# Editing a nanobody against glutathione S-transferase

The target is glutathione S-transferase from Aquabacterium sp., or possibly one domain of it.

Target sequence: MNPKGYVPALEMEDGAILTEGPAIVQYLGDRKPDSGLVPPAGTSARYRLQEWLNFVSTEFHKQYSPLFNPSVPPEIKKIFAGNLERRYSWVAKTLEKQPFLMGAHFTAVDAYLFTVTNWARTVQFDLSMWPVIVDYQKRIANRPAVQKAFAAEGVKA

Starting nanobody, numbered sequentially along the chain: EVQLVESGGGLVQAGDSLRLSCTASGRTRRYGAYAWFRQAPGKEREFVSVIRRLSGLTDYADSVRGRFSISADSAKNTVYLQMNSLKPEDTAVYYCAVARPGGDYDNLTASDVDHWGQGTQVTVSS

In silico complex, binder last:
Amino acid sequence: MNPKGYVPALEMEDGAILTEGPAIVQYLGDRKPDSGLVPPAGTSARYRLQEWLNFVSTEFHKQYSPLFNPSVPPEIKKIFAGNLERRYSWVAKTLEKQPFLMGAHFTAVDAYLFTVTNWARTVQFDLSMWPVIVDYQKRIANRPAVQKAFAAEGVKA
Amino acid sequence: EVQLVESGGGLVQAGDSLRLSCTASGRTRRYGAYAWFRQAPGKEREFVSVIRRLSGLTDYADSVRGRFSISADSAKNTVYLQMNSLKPEDTAVYYCAVARPGGDYDNLTASDVDHWGQGTQVTVSS
Repeated sequence: MNPKGYVPALEMEDGAILTEGPAIVQYLGDRKPDSGLVPPAGTSARYRLQEWLNFVSTEFHKQYSPLFNPSVPPEIKKIFAGNLERRYSWVAKTLEKQPFLMGAHFTAVDAYLFTVTNWARTVQFDLSMWPVIVDYQKRIANRPAVQKAFAAEGVKA
Repeated sequence: EVQLVESGGGLVQAGDSLRLSCTASGRTRRYGAYAWFRQAPGKEREFVSVIRRLSGLTDYADSVRGRFSISADSAKNTVYLQMNSLKPEDTAVYYCAVARPGGDYDNLTASDVDHWGQGTQVTVSS
């Protein structure tokens, strides 16, 4: 599978272009508020979601990007892989305590982390060091909505 | 559940080089780093070098930085320590070690080690 986490741009209903995965997933979640994917805007829980979304964006998404680039020297790729190792070790501690990043329930940030973590296979980053991350990926992959997304396009939201 | 076997030690003269090898077997993929430690007579085991298994990033004790080089061959599950410009102060039993994921790979101590090898003697005469 060639996992791309997000469409790089989304055209909103008013014609404006929205970019950045964290913003796009919140826009989409707000259009289906009963889905539970994002907490209501302006609430404390929404700020916690935003905190997680920014963390995934900088500490995983941005750290994976250079690993896909053949122009990046191997010694530089080592640094980004080391950053991923440190951050997966940290996230693993959270997932030992709860099934999803926000707690008991799946939210938009789990979709984001799942998507970027699927890139591990492509860049040959071995996740077996963290069994709890492997279990987390399996839990999310087995959700019907996620399976529908894989079947429809081979591209992830 | 992991076994570590060191080889390559011996008696050499100051200024010489040696290459140590450590072959790992068993459940090696659960560990985040391979490390070398050493123990001189009457002293505690001290950190020498570490290589992170996934990234390949390395670090060194100040006493060996620039003289020693750690590397790994993942296909053979083997870690190497190339020791150049050896000094009598490098005389010790050298131990291969593995550390758990999420450890502080900067400034590793013996308490961070999950499994040790049996050790290989390096003796540097003046």

Every structure here is computed, and every statement about binding comes from a prediction of the interface rather than a measurement.

## CDR1 and CDR2

The binder's S55, in CDR2, rests against A81 on a target helix. What does S55R do to the starting design, our first parent?

Prediction: The variant is predicted to bind worse, and the parent stays. The model cannot place it on the target with confidence. Arginine is much longer than serine and may not fit where the loop lies close to the helix.

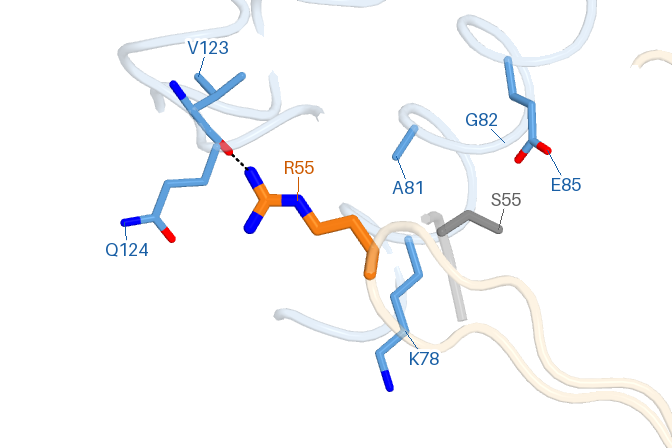
S55R near the target's K78, A81 and E85, with the old side chain gray, the new one orange and target residues blue. In every panel, a dashed line is a polar contact in that particular model; a bond that most other predictions lack is treated as absent in the text.

R30, in CDR1, only grazes the target's M129. What happens when R30G removes its side chain?

Prediction: This comes out behind in the prediction and is dropped. No reliable pose emerges. So faint a contact hardly explains the loss, but glycine adds backbone freedom and may loosen CDR1.

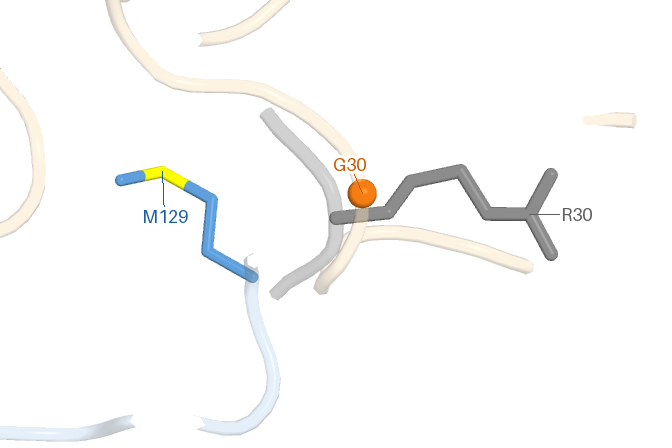
R30G beside the target's M129.

Next door, the binder's R29 forms a salt bridge with D126 and a hydrogen bond to S128, both in a target loop. How does R29Y fare?

Prediction: The edit is predicted to be tolerated, with no clear gain, so it is not kept. Tyrosine merely brushes the target's D126, S128 and M129. The binder's R53 also pairs with D126 in the parent, which might cushion the loss in this particular design.

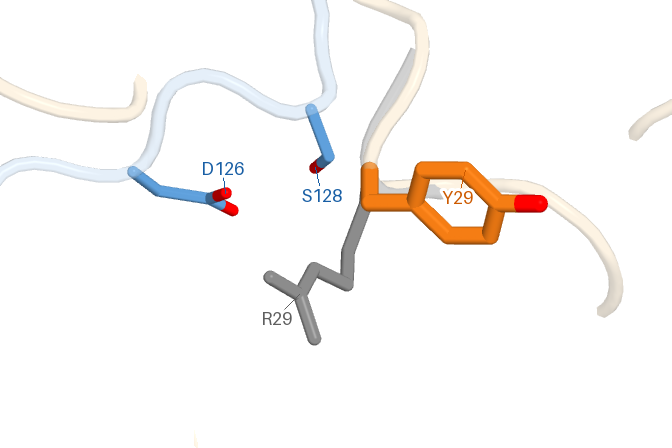
R29Y with the target's D126 and S128.

L54, in CDR2, nestles against the target's F125, D126, M129 and W130. With an aspartate in that group, what does L54R bring?

Prediction: Worse binding is predicted, and leucine stays. The variant has no dependable docked position. Three of those four target residues are hydrophobic, so burying a charge among them probably costs more than any pairing with D126 returns.

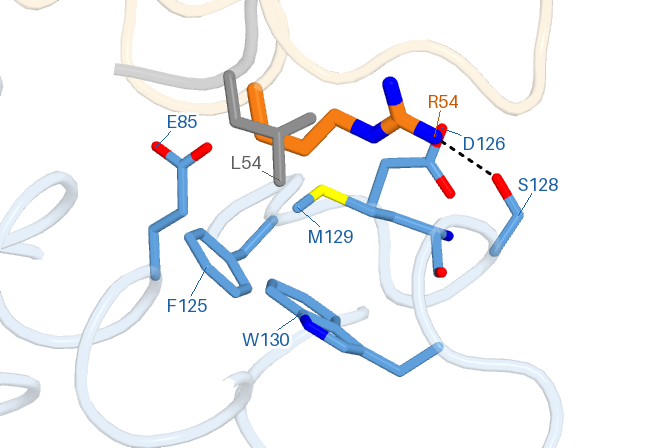
L54R among target residues including F125, D126, M129 and W130.

The binder's G32, in CDR1, lies just within reach of the target's E85 and M129. What does the added methyl group of G32A do?

Prediction: The variant is predicted to bind better and becomes the parent. A32 sits against the target's M129, and the binder's P101 gains contact with the target's W130, although the hydrogen bond from the binder's Y105 to the target's E85 disappears. The methyl probably fills a small gap beside the methionine, and it may also steady the backbone.

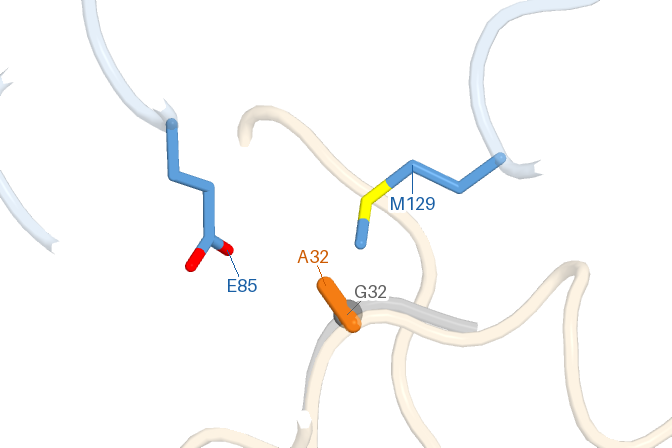
G32A with the target's E85 and M129.

## The edges of the interface

T109, in CDR3, makes no lasting contact with the target. Does T109S matter?

Prediction: Predicted binding is essentially unchanged, and the parent keeps threonine. Serine makes no lasting contact either. The swap preserves the hydroxyl and removes a methyl that the interface does not appear to use.

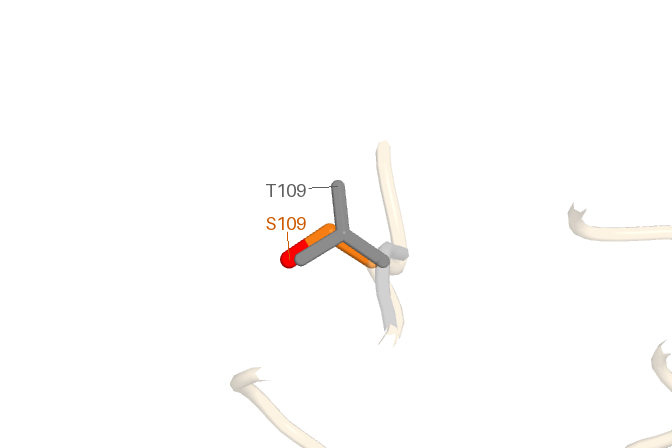
T109S, with no target residue close enough to draw.

The binder's L57, in CDR2, leans on the target's helical K78 and I79. What follows from shortening it with L57V?

Prediction: The variant comes out level in the prediction and is not carried forward. Valine loses steady contact with the target, and the binder's A32, L54 and S55 lose their packing on the target's M129, D126 and A81, respectively. Meanwhile the binder's R52 gains a salt bridge to the target's E85, which may offset those losses.

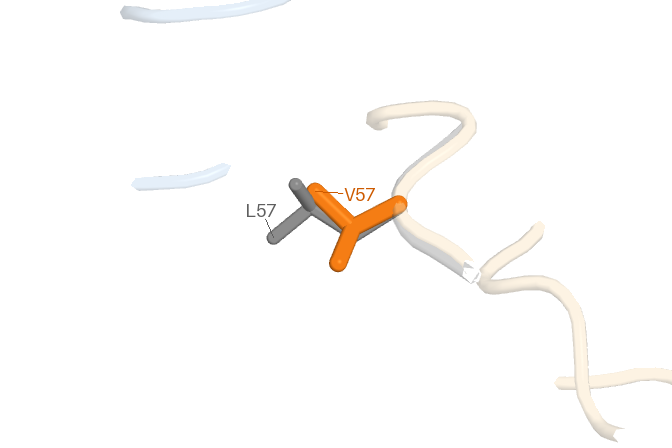
L57V with the old binder laid onto the new pose and no target residue close enough to draw.

## Around the target's D126 and M129

The binder's A32 now sits against the target's M129. How does a larger hydrophobic side chain, A32I, fare there?

Prediction: It is predicted to be severely damaging, so alanine stays. The model finds no convincing pose. The space beside M129 seems large enough for a methyl group but too tight for a branched side chain.

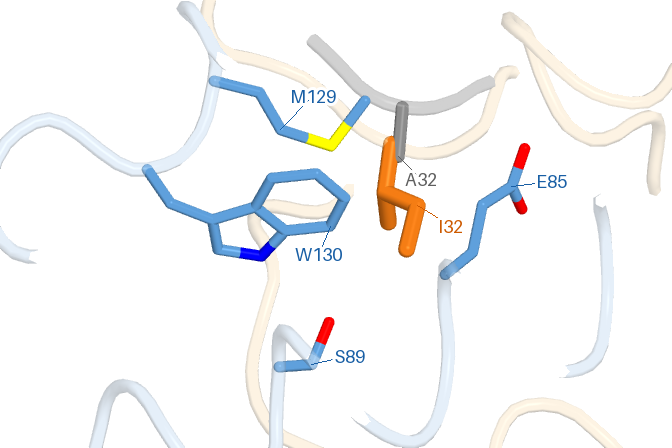
A32I with the target's E85, S89, M129 and W130.

In the parent carrying A32, the binder's R29 still forms its salt bridge with the target's D126. What does R29Y do in this background?

Prediction: This time the variant is predicted to bind far worse, and it is discarded. Its placement on the target becomes uncertain. The two tyrosine variants differ only at position 32, so alanine there may favor an arrangement that relies more on the salt bridge. The contacts alone do not explain the difference.

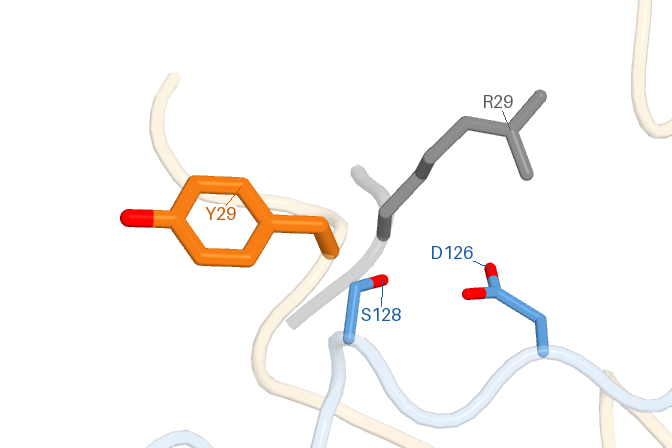
R29Y in the A32 parent, with the target's D126 and S128.

What if that same arginine, paired with the target's D126, gives way to a smaller residue through R29V?

Prediction: The variant falls far behind in the prediction, and R29 remains. Again there is no trustworthy pose. Valine and tyrosine differ greatly in size but both lack a positive charge, which suggests that this parent needs the charge.

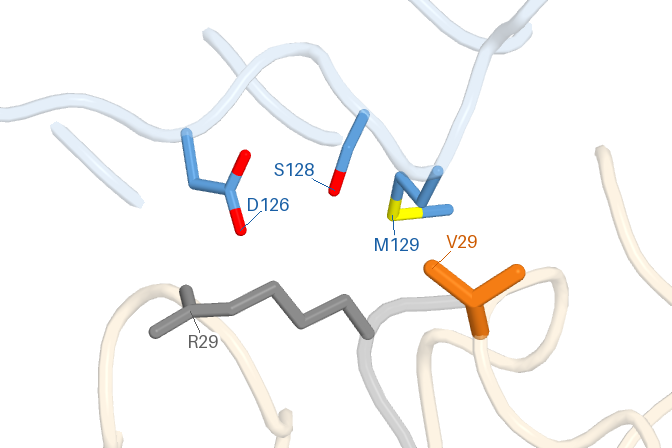
R29V with the target's D126, S128 and M129.

P101, in CDR3, lies against the target's M129 and W130. What is the effect of P101I, which keeps the position hydrophobic?

Prediction: Much worse binding is predicted, and the edit is dropped. The complex can no longer be modelled with confidence. Proline's ring is compact and restrains the backbone, so isoleucine may both crowd the patch and let CDR3 lose its shape.

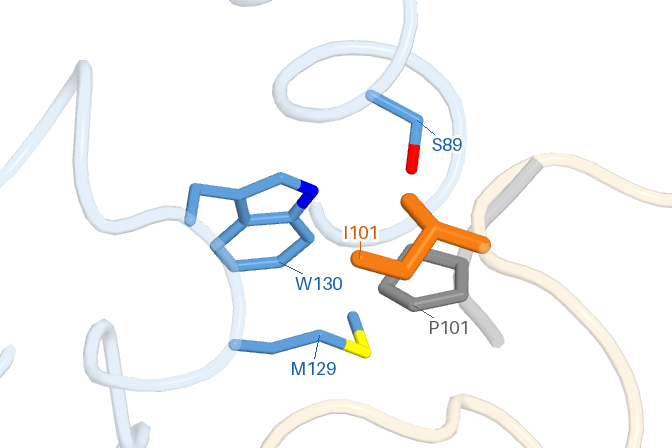
P101I with the target's S89, M129 and W130.

## CDR3 and its neighbors

The binder's L108, further along CDR3, has no stable contact with the target. What does L108F change?

Prediction: The edit is predicted to be advantageous and joins G32A in the parent. F108 has no stable target contact either, but the binder's Y105 regains its hydrogen bond to the target's E85 and also packs against that residue. The effect looks indirect: the aromatic ring may support CDR3 in a shape that presents Y105 well.

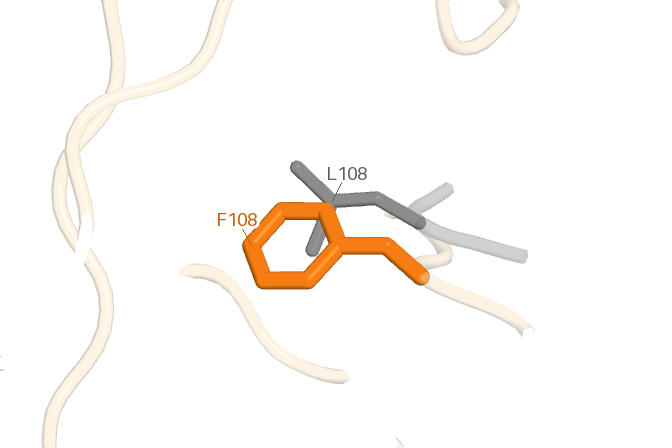
L108F, with no target residue close enough to draw.

With F108 in place, the binder's A32 still contacts the target's M129. What happens when A32G restores the original glycine?

Prediction: The variant is predicted to bind far worse, so A32 stays. Glycine only skims the target's E85 and M129. The binder's L54 gains contact with the target's W130, but the parent's salt bridge between binder D106 and target R86 is lost. Together with the isoleucine result, this points to a narrow size preference at position 32.

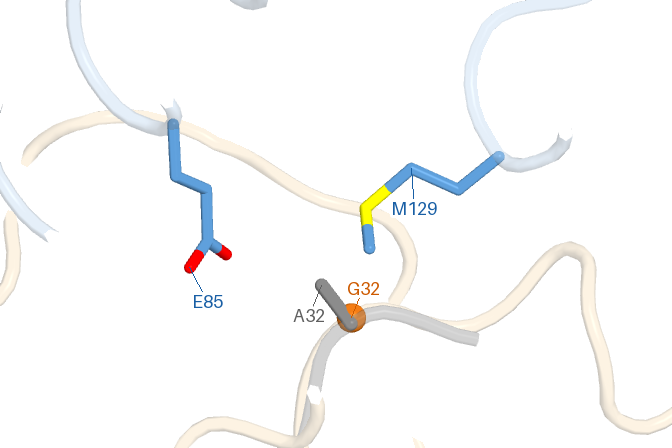
A32G with the target's E85 and M129.

The backbone of the binder's G102, in CDR3, hydrogen-bonds to S89 on a target helix. How does adding a polar side chain with G102Q turn out?

Prediction: There is little to separate variant and parent in the prediction, and glycine is retained. Q102 makes only glancing contact with the target's S89, and the bridge from binder D106 to target R86 disappears. The contacts do not show why these losses cost so little here.

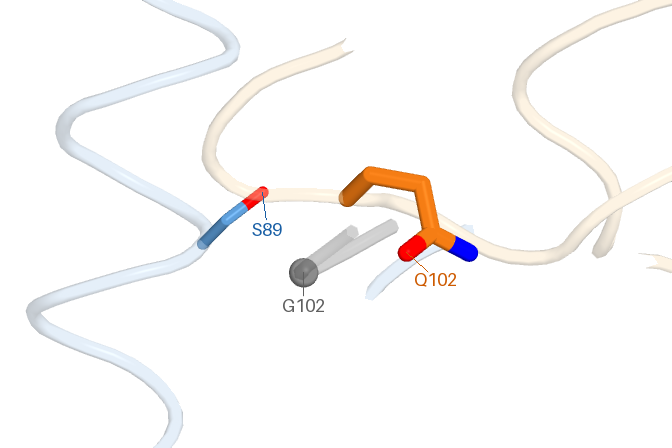
G102Q beside the target's S89.

The adjacent binder residue, G103, does not consistently touch the target. What does G103V do?

Prediction: It comes out ahead in the prediction, and the parent now carries G32A, L108F and G103V. Valine makes no consistent target contact itself. The binder's L54 gains packing on the target's W130, while its Y105 stops packing on the target's E85 and its D106 loses the bridge to the target's R86. That mixed exchange does not explain the gain, though replacing one of two consecutive glycines may stiffen CDR3 in a useful shape.

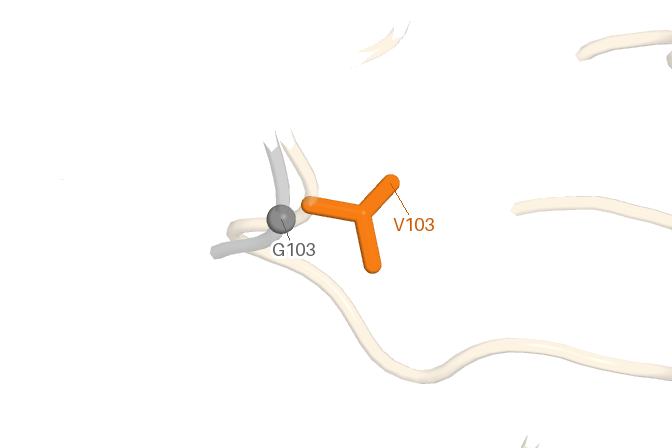
G103V, with no target residue close enough to draw.

## Polar contacts with the target's D126 and S89

The binder's R53, in CDR2, makes the other salt bridge to the target's D126. What happens with R53Q, which is polar but uncharged?

Prediction: The edit is predicted to be damaging and is not kept. Glutamine holds no steady contact with the target. It is shorter than arginine as well as neutral, so it probably lacks both the reach and the attraction needed to engage D126.

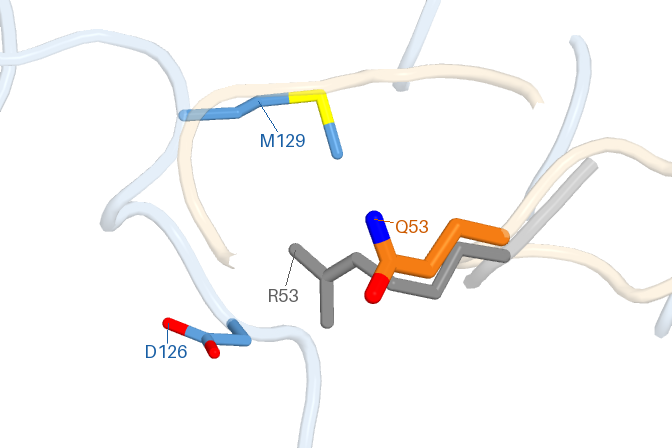
R53Q with the target's D126 and M129.

In the parent with V103, the binder's G102 still hydrogen-bonds through its backbone to the target's S89. How does an aromatic ring, G102Y, fare?

Prediction: The variant is predicted to bind much worse, and the parent stands. Tyrosine makes only slight contact with the target's S89 and the hydrogen bond is gone, although the binder's Y105 gains packing on the target's R86. A bulky side chain may keep this stretch of backbone from approaching the helix.

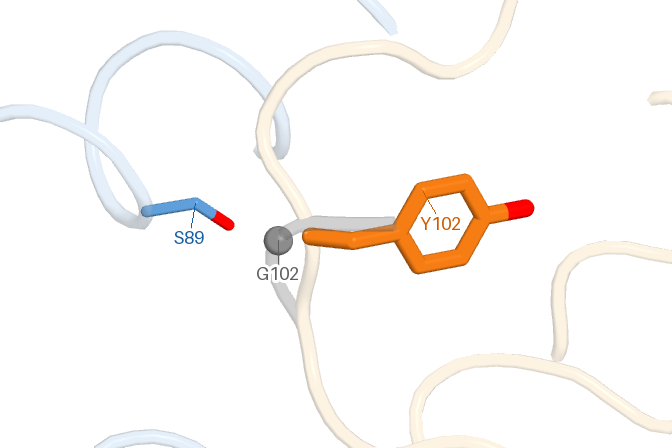
G102Y beside the target's S89.

What does G102Q do to that same backbone contact with the target's S89, now that valine sits next door?

Prediction: Here it comes out behind in the prediction, so G102 stays. Glutamine again just brushes S89, while the binder's V103 now lies against the target's S89, W90 and K93. That extra packing evidently does not compensate. Since glutamine was tolerated beside G103, the loop may need at least one glycine at these two positions.

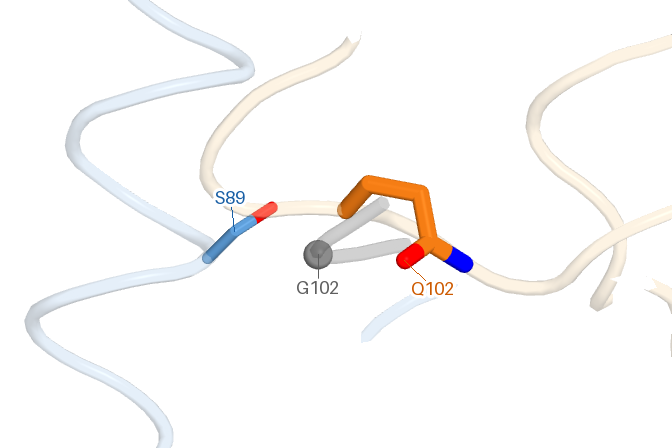
G102Q in the V103 parent, beside the target's S89.

## What this target wants from a binder

The best design carries G32A, G103V and L108F. It is predicted to bind far better than the starting nanobody, and its interface is modelled with confidence.

Best design: EVQLVESGGGLVQAGDSLRLSCTASGRTRRYAAYAWFRQAPGKEREFVSVIRRLSGLTDYADSVRGRFSISADSAKNTVYLQMNSLKPEDTAVYYCAVARPGVDYDNFTASDVDHWGQGTQVTVSS

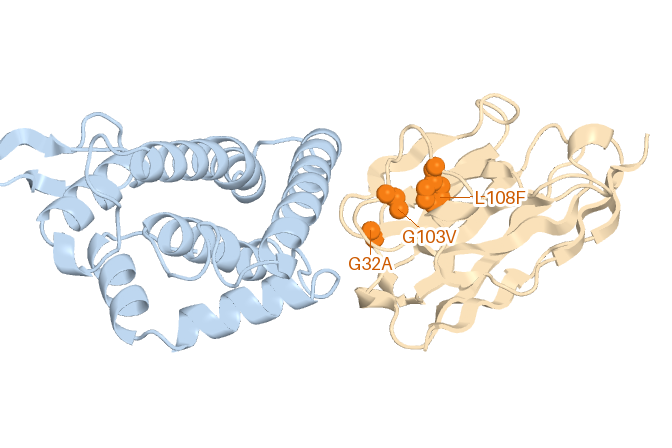
The whole final complex, with the target pale blue, the binder pale orange and side chains that differ from the start as orange spheres.

The predictions favor closely fitted hydrophobic side chains on the target's F125, M129 and W130 patch. In the binder, that means leucine at 54, proline at 101 and alanine at 32, where glycine appears too small and isoleucine too large. They also favor arginines at binder positions 29 and 53, both paired with the target's D126, with R29 mattering once A32 is present.

Along the target's helical surface, the modelled preference is for a small binder residue at 55, against A81, and glycine at 102, whose backbone bonds to S89. The binder's Y105 hydrogen-bonds to the target's E85, though it was never edited. Valine at binder position 103 and phenylalanine at 108 are favored without steady target contact, perhaps because they shape CDR3. Binder positions 57 and 109 tolerate conservative trimming.

The predictions argue against a charge at binder position 54, glycine at 30, and added bulk at 55, 101 or 102. They also caution against assuming that an edit tolerated in one parent will be tolerated in the next.